Scientist: The target is the growth inhibitor PemK from Rhizobiaceae: MIRIERGSIYTVTAKGAYTGKPRPAIVLQTADLRLESIIVLPLTTDSVEESIVRVGIPPSASNGLRILSYAMCDKISTVPVANLKEKIGRIDDLELKKIEAALLTVLGFSD

The starting minibinder is: SNEQKKAIMFLLLERLKEEGKIKEAIEIAEKLIDFFKKTEGFIGQKEYEKAAEEILKELKEAS

Structure prediction before any mutation:
């Protein structure tokens, strides 16, 4: 019964030097496929975390963010669905479309 | 990276299908399936390859 909607922001467990602290990420994949993995895009508020392509996401009631955050489009990846922990909120369609446009830029870098 | 390309192409495929852009969706699906077959390292790759193949079949039936 777990349905994960495209554009939702979840905390996701990540591997790193500070293991055990979930980090926010945007779900980019439609729920209808029901795969065991899901495509996500990590968010940061940290100016020192490096990324080449960023989309700023201002806080809103619907997205659940507390401060200006940045979607790191060049850090897109898949994670197991089991790694998604807590839903924070959902971005609106305008923000989703900005991210999708930025992802096309990342695709061009891969050429 | 190859992983970034696969993820982005899959999302583009989903969007094009959703928008009814059948010819464009078919082109992306075929390229993506070929890319999955030639490369490794994507978490869940067999699942996504099968999903892309199913989507391609549906698109060809709709065109």

All structures and binding effects here are computed, so they are plausible estimates rather than measurements.

What happens with histidine in place of the binder's Lys5, leucine in place of Phe10, aspartate in place of Glu14 and lysine in place of Arg15?

Colleague: On the target, Lys5 touches Leu107 and Ser110, Phe10 touches Leu33 and Ile39, Glu14 makes little contact, and Arg15 forms a salt bridge with Glu100. Predicted affinity falls. Lys15 keeps that bridge and Asp14 gains one to the target's Arg6, but His5 loses Ser110 and Leu10 loses Leu33. The lost packing may outweigh the new charge pair.

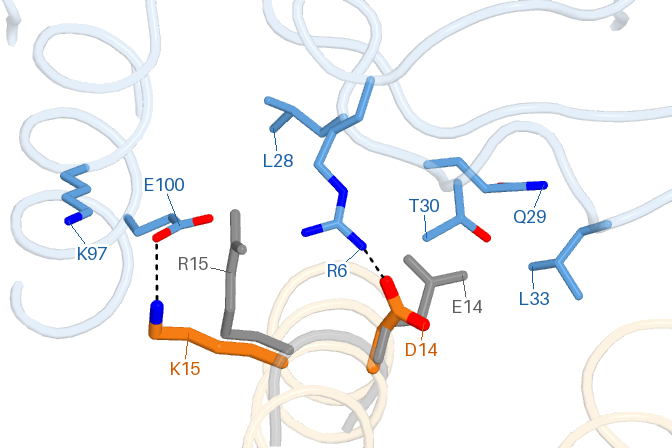
Aspartate in place of Glu14 and lysine in place of Arg15 near the target's Arg6 and Glu100, with old side chains gray, new ones orange and target residues blue. Here and below, any dashes link polar atoms that lie close in one sampled model; the text follows the consensus of the predictions, so the two can differ.

Scientist: And glutamate in place of Gln4, tyrosine in place of Glu14 and lysine in place of Arg15?

Colleague: Gln4 rests on the target's Ile76 and hydrogen-bonds to its Asp74 backbone. This variant is predicted to strengthen binding and becomes the working design. Glu4 loses the hydrogen bond, Lys15 keeps the salt bridge, and Tyr14 reaches the target's Thr30 and Leu33. That added packing may help, though no substitution is isolated.

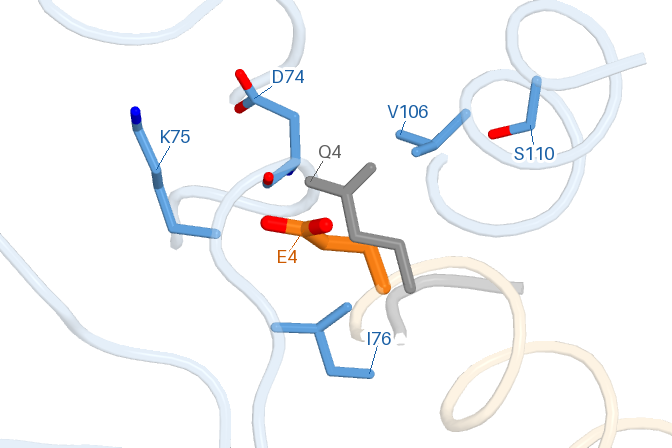
Glutamate in place of Gln4, beside the target's Asp74 and Ile76.

Scientist: What about leucine in place of Met9, glutamate in place of Tyr14 and methionine in place of Tyr48?

Colleague: Met9 touches the target's Leu107, and Tyr14 has its new contacts. Tyr48, in the binder's third helix, lies against the target's Gln29, Leu35, Ser37, Ile39 and Thr78, hydrogen-bonding to Gln29 and the backbone of Ser37 and Ile38. Here predicted affinity falls. Leu9 retains its contact, but Glu14 only grazes the target and Met48 keeps just Ile39. Losing both aromatic rings is the likely cost.

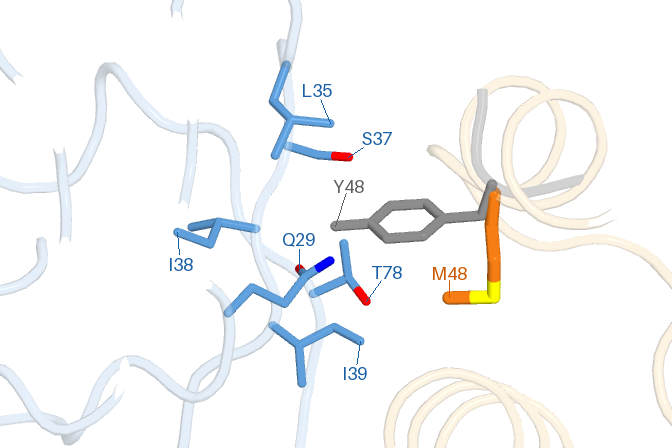
Methionine in place of Tyr48, with the target's Gln29, Ser37 and Ile39.

Scientist: Suppose we put tyrosine in place of Ile8, methionine in place of Phe10 and threonine in place of Ala51?

Colleague: Ile8, in the first helix, sits among the target's hydrophobic Ile76, Leu103, Val106 and Leu107. Phe10 spans its Leu33 and Ile39, while Ala51 hardly reaches it. Predicted affinity falls sharply. Tyr8 keeps those neighbors and hydrogen-bonds to the target's Cys73 backbone, Met10 loses Leu33, and Thr51 stays peripheral. The larger ring may disturb the helix's seating, since Lys5 and Tyr14 also lose contacts.

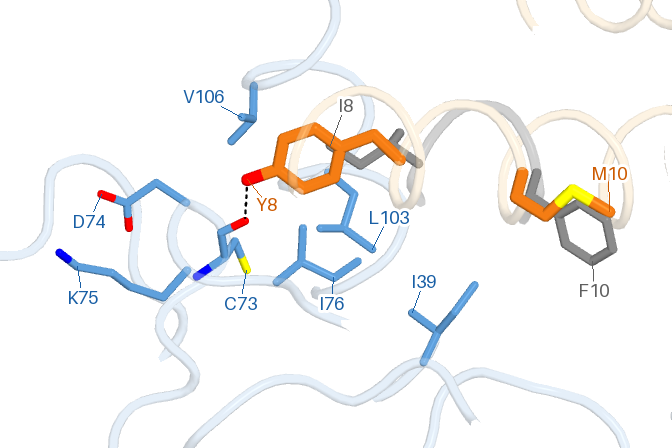
Tyrosine in place of Ile8 and methionine in place of Phe10, near the target's Ile39, Cys73 and Ile76.

Scientist: How about tryptophan in place of Ile8, arginine in place of Tyr14 and asparagine in place of Glu47?

Colleague: Ile8 and Tyr14 pack as before, and Glu47 touches the target's Leu35 and Glu36, hydrogen-bonding to the latter's backbone. The combination is predicted to weaken binding greatly. No reliable bound arrangement emerges, so the new contacts are unknown. Crowding at position 8 would fit both aromatic replacements, but neither comes alone.

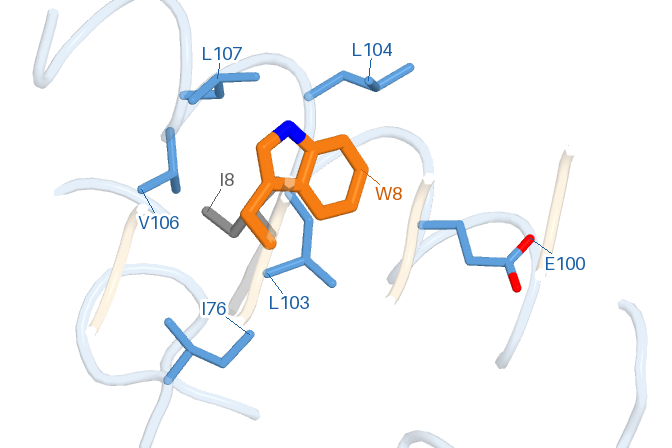
Tryptophan in place of Ile8, with the target's Ile76, Leu103, Val106 and Leu107.

Scientist: What of threonine in place of Tyr14, arginine in place of Lys15, glutamate in place of Lys46 and methionine in place of Ile55?

Colleague: Tyr14 covers the target's Thr30 and Leu33, Lys15 pairs with its Glu100, and the other two make no lasting contact. Predicted affinity rises, making this the working design. Thr14 keeps only Thr30, while Arg15 bridges to Glu100 despite the target's positive Arg6 and Lys97 nearby. Glu46 and Met55 stay off the interface. The binder's Ala7 regains a contact with the target's Ile39, but the contacts don't clearly explain the gain.

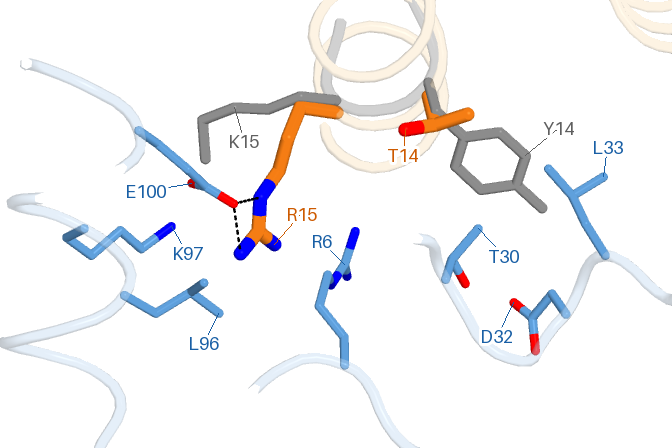
Arginine in place of Lys15 and threonine in place of Tyr14, near the target's Thr30, Lys97 and Glu100.

Scientist: And phenylalanine in place of Met9, leucine in place of Phe10, glutamine in place of Arg15 and valine in place of Ile43?

Colleague: The first three hold the target's Leu107, its Leu33 and Ile39, and its Glu100, respectively. Ile43, in a binder loop, touches the target's Thr78 and makes a backbone hydrogen bond with it. Predicted affinity falls steeply, and the binder's placement becomes uncertain. Neutral glutamine cannot form the salt bridge, which may contribute.

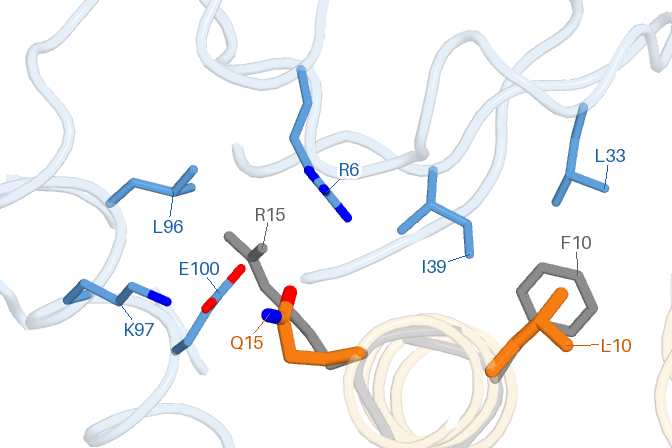
Glutamine in place of Arg15 and leucine in place of Phe10, overlaid on the earlier design's pose, with the target's Leu33, Ile39 and Glu100.

Scientist: What does phenylalanine in place of Tyr48 do alone?

Colleague: Tyr48 both packs and hydrogen-bonds around the target's Gln29 and Ser37. The substitution is predicted to weaken binding. Phe48 keeps all the packing but none of the hydrogen bonds. Only a hydroxyl is removed, so those bonds very likely matter.

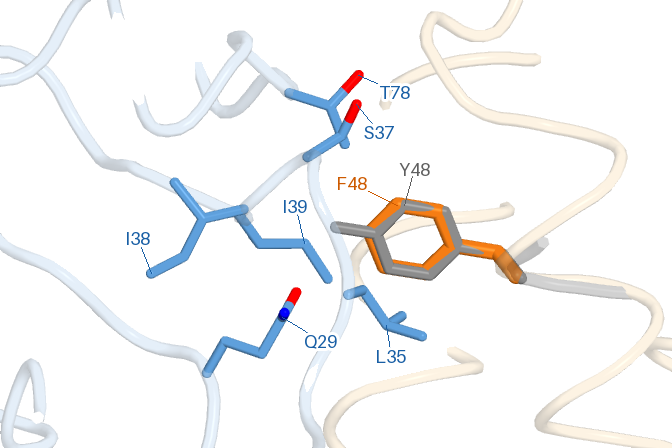
Phenylalanine in place of Tyr48, among the target's Gln29, Ser37, Ile38 and Ile39.

Scientist: And asparagine in place of Tyr48?

Colleague: Starting from those same tyrosine contacts, predicted affinity falls a long way, with no dependable pose. Asparagine can hydrogen-bond but is probably too short to reach the partners or fill the space. The site seems to need both ring and hydroxyl.

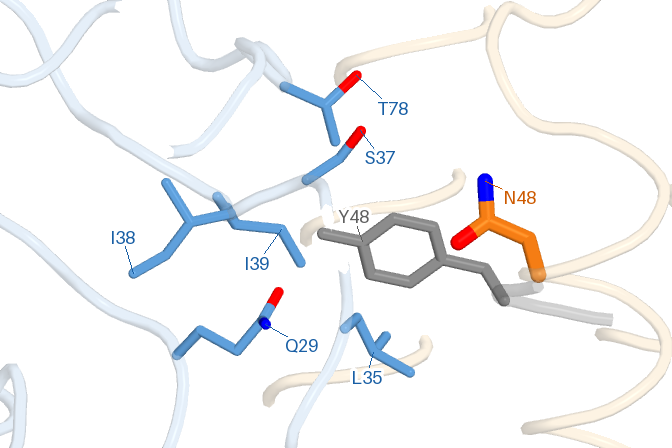
Asparagine in place of Tyr48, overlaid on the earlier design's pose, with the target's Gln29, Ser37 and Ile39.

Scientist: Consider glutamine in place of Glu4, leucine in place of Thr14, isoleucine in place of Arg15 and glutamate in place of Ile43.

Colleague: On the target, Glu4 touches Asp74 and Ile76, Thr14 touches Thr30, Arg15 pairs with Glu100, and Ile43 meets Thr78. Together these are predicted to weaken binding severely. Gln4 recovers the Asp74 hydrogen bond and Leu14 shifts to Leu33. Ile15 touches Glu100 without a salt bridge, and both Glu43 and the binder's Phe42 lose Thr78. The missing charge pair and loop contacts could each contribute.

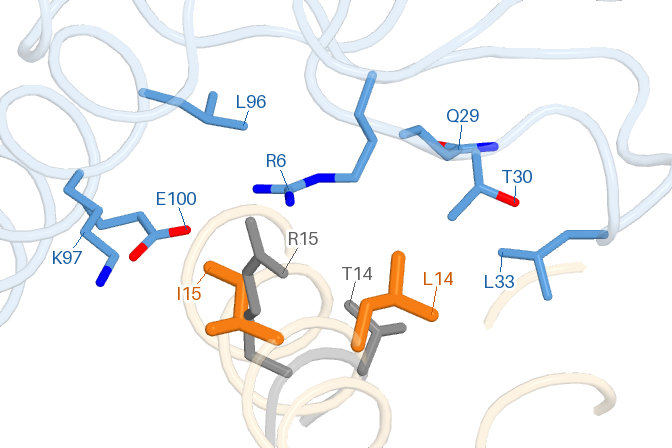
Isoleucine in place of Arg15 and leucine in place of Thr14, near the target's Thr30, Leu33 and Glu100.

Scientist: What about tryptophan in place of Glu4, valine in place of Met9 and asparagine in place of Arg15?

Colleague: Glu4 and Arg15 start as just described, with Met9 against the target's Leu107. There is a large fall in predicted affinity. Trp4 touches the target's Ile76 and Val106, Val9 only brushes Leu107, and Asn15 leaves Glu100 for Arg6. Every variant with a neutral residue at 15 fares much worse, suggesting the charge matters, although each carries other substitutions.

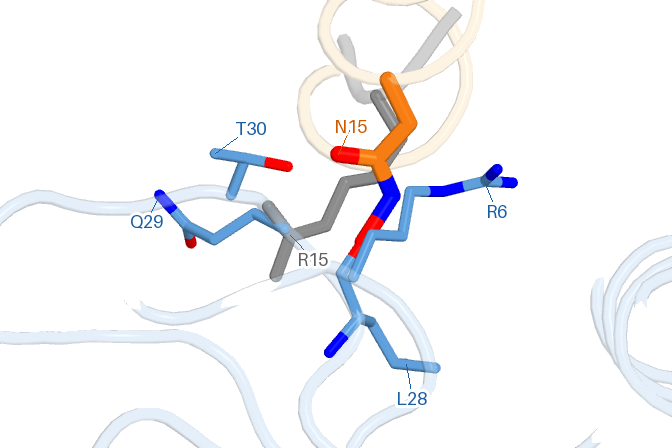
Asparagine in place of Arg15, with the old binder overlaid on the new pose, near the target's Arg6 and Gln29.

Scientist: And arginine in place of Leu12?

Colleague: Leu12 lies against the target's Leu104. The substitution is predicted to strengthen binding, and it joins the working design. Arg12 still touches Leu104, plausibly through the hydrocarbon part of its side chain. No new salt bridge appears, so the contacts leave the gain unexplained.

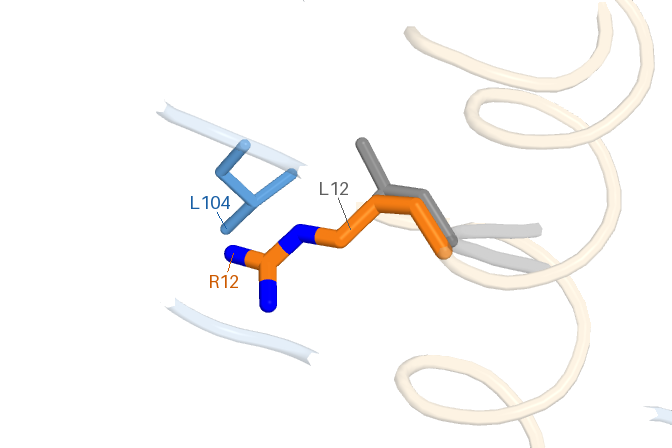
Arginine in place of Leu12, beside the target's Leu104.

Scientist: How about glutamine in place of Glu4, tyrosine in place of Arg12, aspartate in place of Glu19 and aspartate in place of Glu40?

Colleague: On the target, Glu4 touches Ile76, Arg12 touches Leu104 and Glu19 pairs with Lys97. Glu40 has no stable partner. Predicted affinity falls. Gln4 adds its Asp74 hydrogen bond, Tyr12 keeps Leu104, and Asp40 stays clear. Asp19 loses the salt bridge, probably because it is shorter. That loss and giving up Arg12 are both plausible causes.

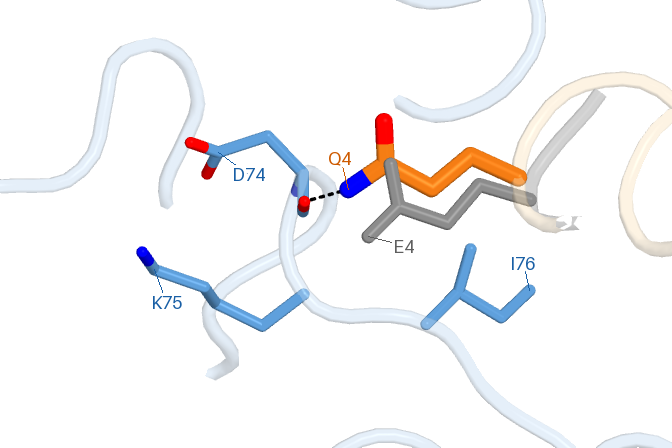
Glutamine in place of Glu4, near the target's Asp74, Lys75 and Ile76.

Scientist: What happens with phenylalanine in place of Lys5?

Colleague: Lys5 touches the target's Leu107 and Ser110 and hydrogen-bonds to the Ser110 backbone. Predicted affinity is about unchanged, so lysine stays. Phe5 keeps only Leu107, while a few contacts gained elsewhere may compensate.

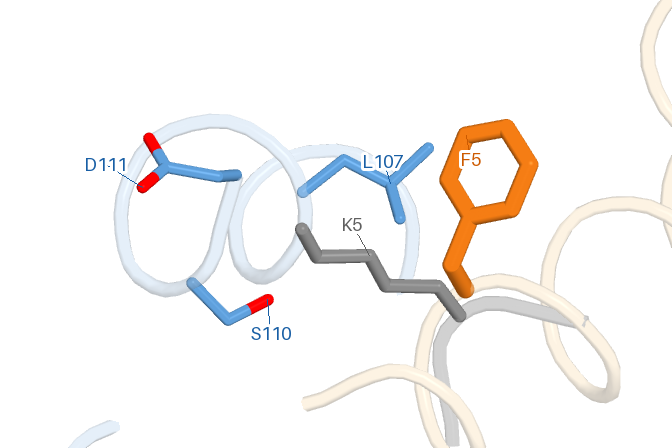
Phenylalanine in place of Lys5, with the target's Leu107, Ser110 and Asp111.

Scientist: And leucine in place of Lys5?

Colleague: From the same lysine contacts, predicted affinity holds roughly steady, and the working design stands. Leu5 touches both target residues without the hydrogen bond, suggesting that neither that bond nor the charge is essential.

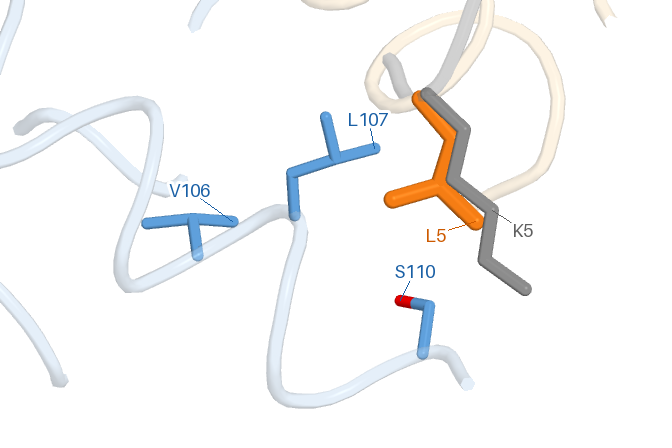
Leucine in place of Lys5, beside the target's Val106, Leu107 and Ser110.

Scientist: What about glutamine in place of Glu4, arginine in place of Ala7 and methionine in place of Arg12?

Colleague: On the target, Glu4 touches Ile76, Ala7 sits against Ile39 and Ile76, and Arg12 touches Leu104. This variant is predicted to weaken binding. Gln4 again bonds to Asp74, Met12 keeps Leu104, and Arg7 adds contact with Ser77 and a hydrogen bond to Thr78. However, the binder's Ile8 loses Ile76 and its Phe10 loses Ile39. The long arginine may wedge the helix away, though losing Arg12 could also count.

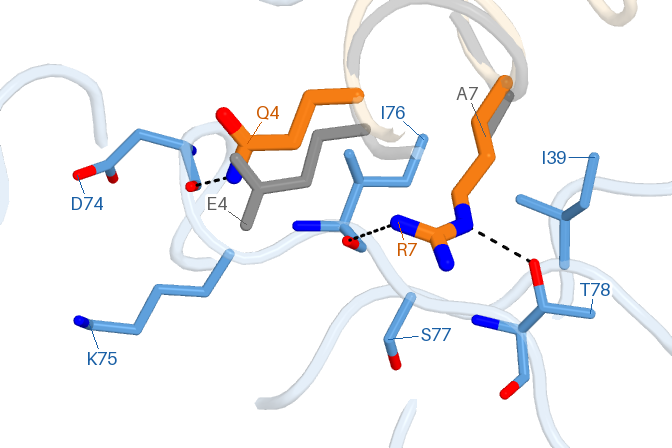
Arginine in place of Ala7 and glutamine in place of Glu4, near the target's Ile39, Asp74, Ile76 and Thr78.

Scientist: And lysine in place of Glu47?

Colleague: Glu47 lies against the target's Leu35 and Glu36, hydrogen-bonding to the backbone of Glu36 and Ser37 and to the Ser37 side chain. Predicted affinity falls dramatically. Lys47 forms a salt bridge with Glu36 but loses the rest. Glutamate can accept hydrogen bonds from backbone amides and lysine cannot, which apparently matters more than complementing a nearby charge.

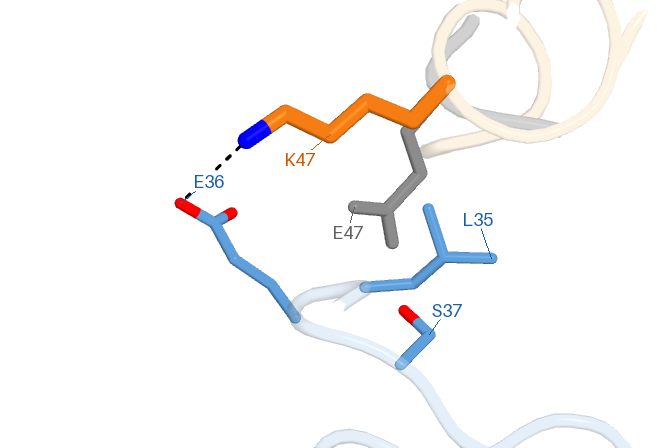
Lysine in place of Glu47, with the target's Leu35, Glu36 and Ser37.

Scientist: Which design is best overall?

Colleague: The working design that gained Arg12, with a confidently modelled interface and predicted affinity far above the start. It also carries Glu4, Thr14, Glu46 and Met55, with Arg15 restored: SNEEKKAIMFLRLTRLKEEGKIKEAIEIAEKLIDFFKKTEGFIGQEEYEKAAEEMLKELKEAS

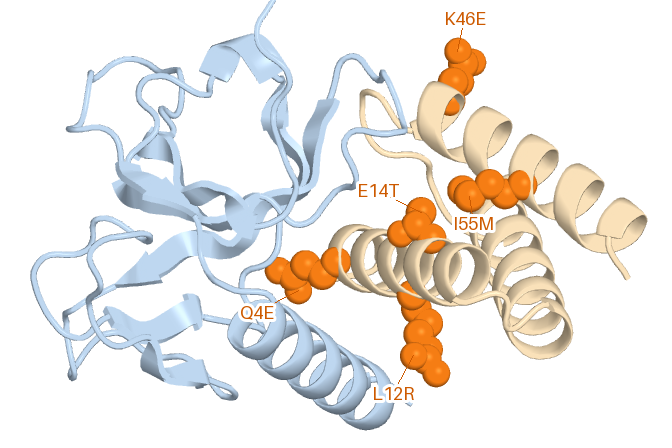
The final complex, with the target pale blue, the binder pale orange and side chains that differ from the start as orange spheres.

Scientist: So what does this target want from a binder?

Colleague: The predictions favor tyrosine at 48 and glutamate at 47, hydrogen-bonding around the target's Ser37, and arginine at 12 beside its Leu104. Single substitutions support all three.

Combined substitutions give less certain support for a compact hydrophobic residue at 8 against the target's Ile76 and Leu103, a small one at 7, and phenylalanine at 10 over its Leu33 and Ile39. They also favor a positive residue at 15 for the target's Glu100 and glutamate at 19 for its Lys97. Position 5 tolerates lysine, leucine or phenylalanine.

The predictions argue against bulk at 7 or 8, neutralizing 15, removing the ring or hydroxyl at 48, and reversing the charge at 47. A new hydrogen bond or salt bridge can accompany lower predicted affinity when existing contacts are lost.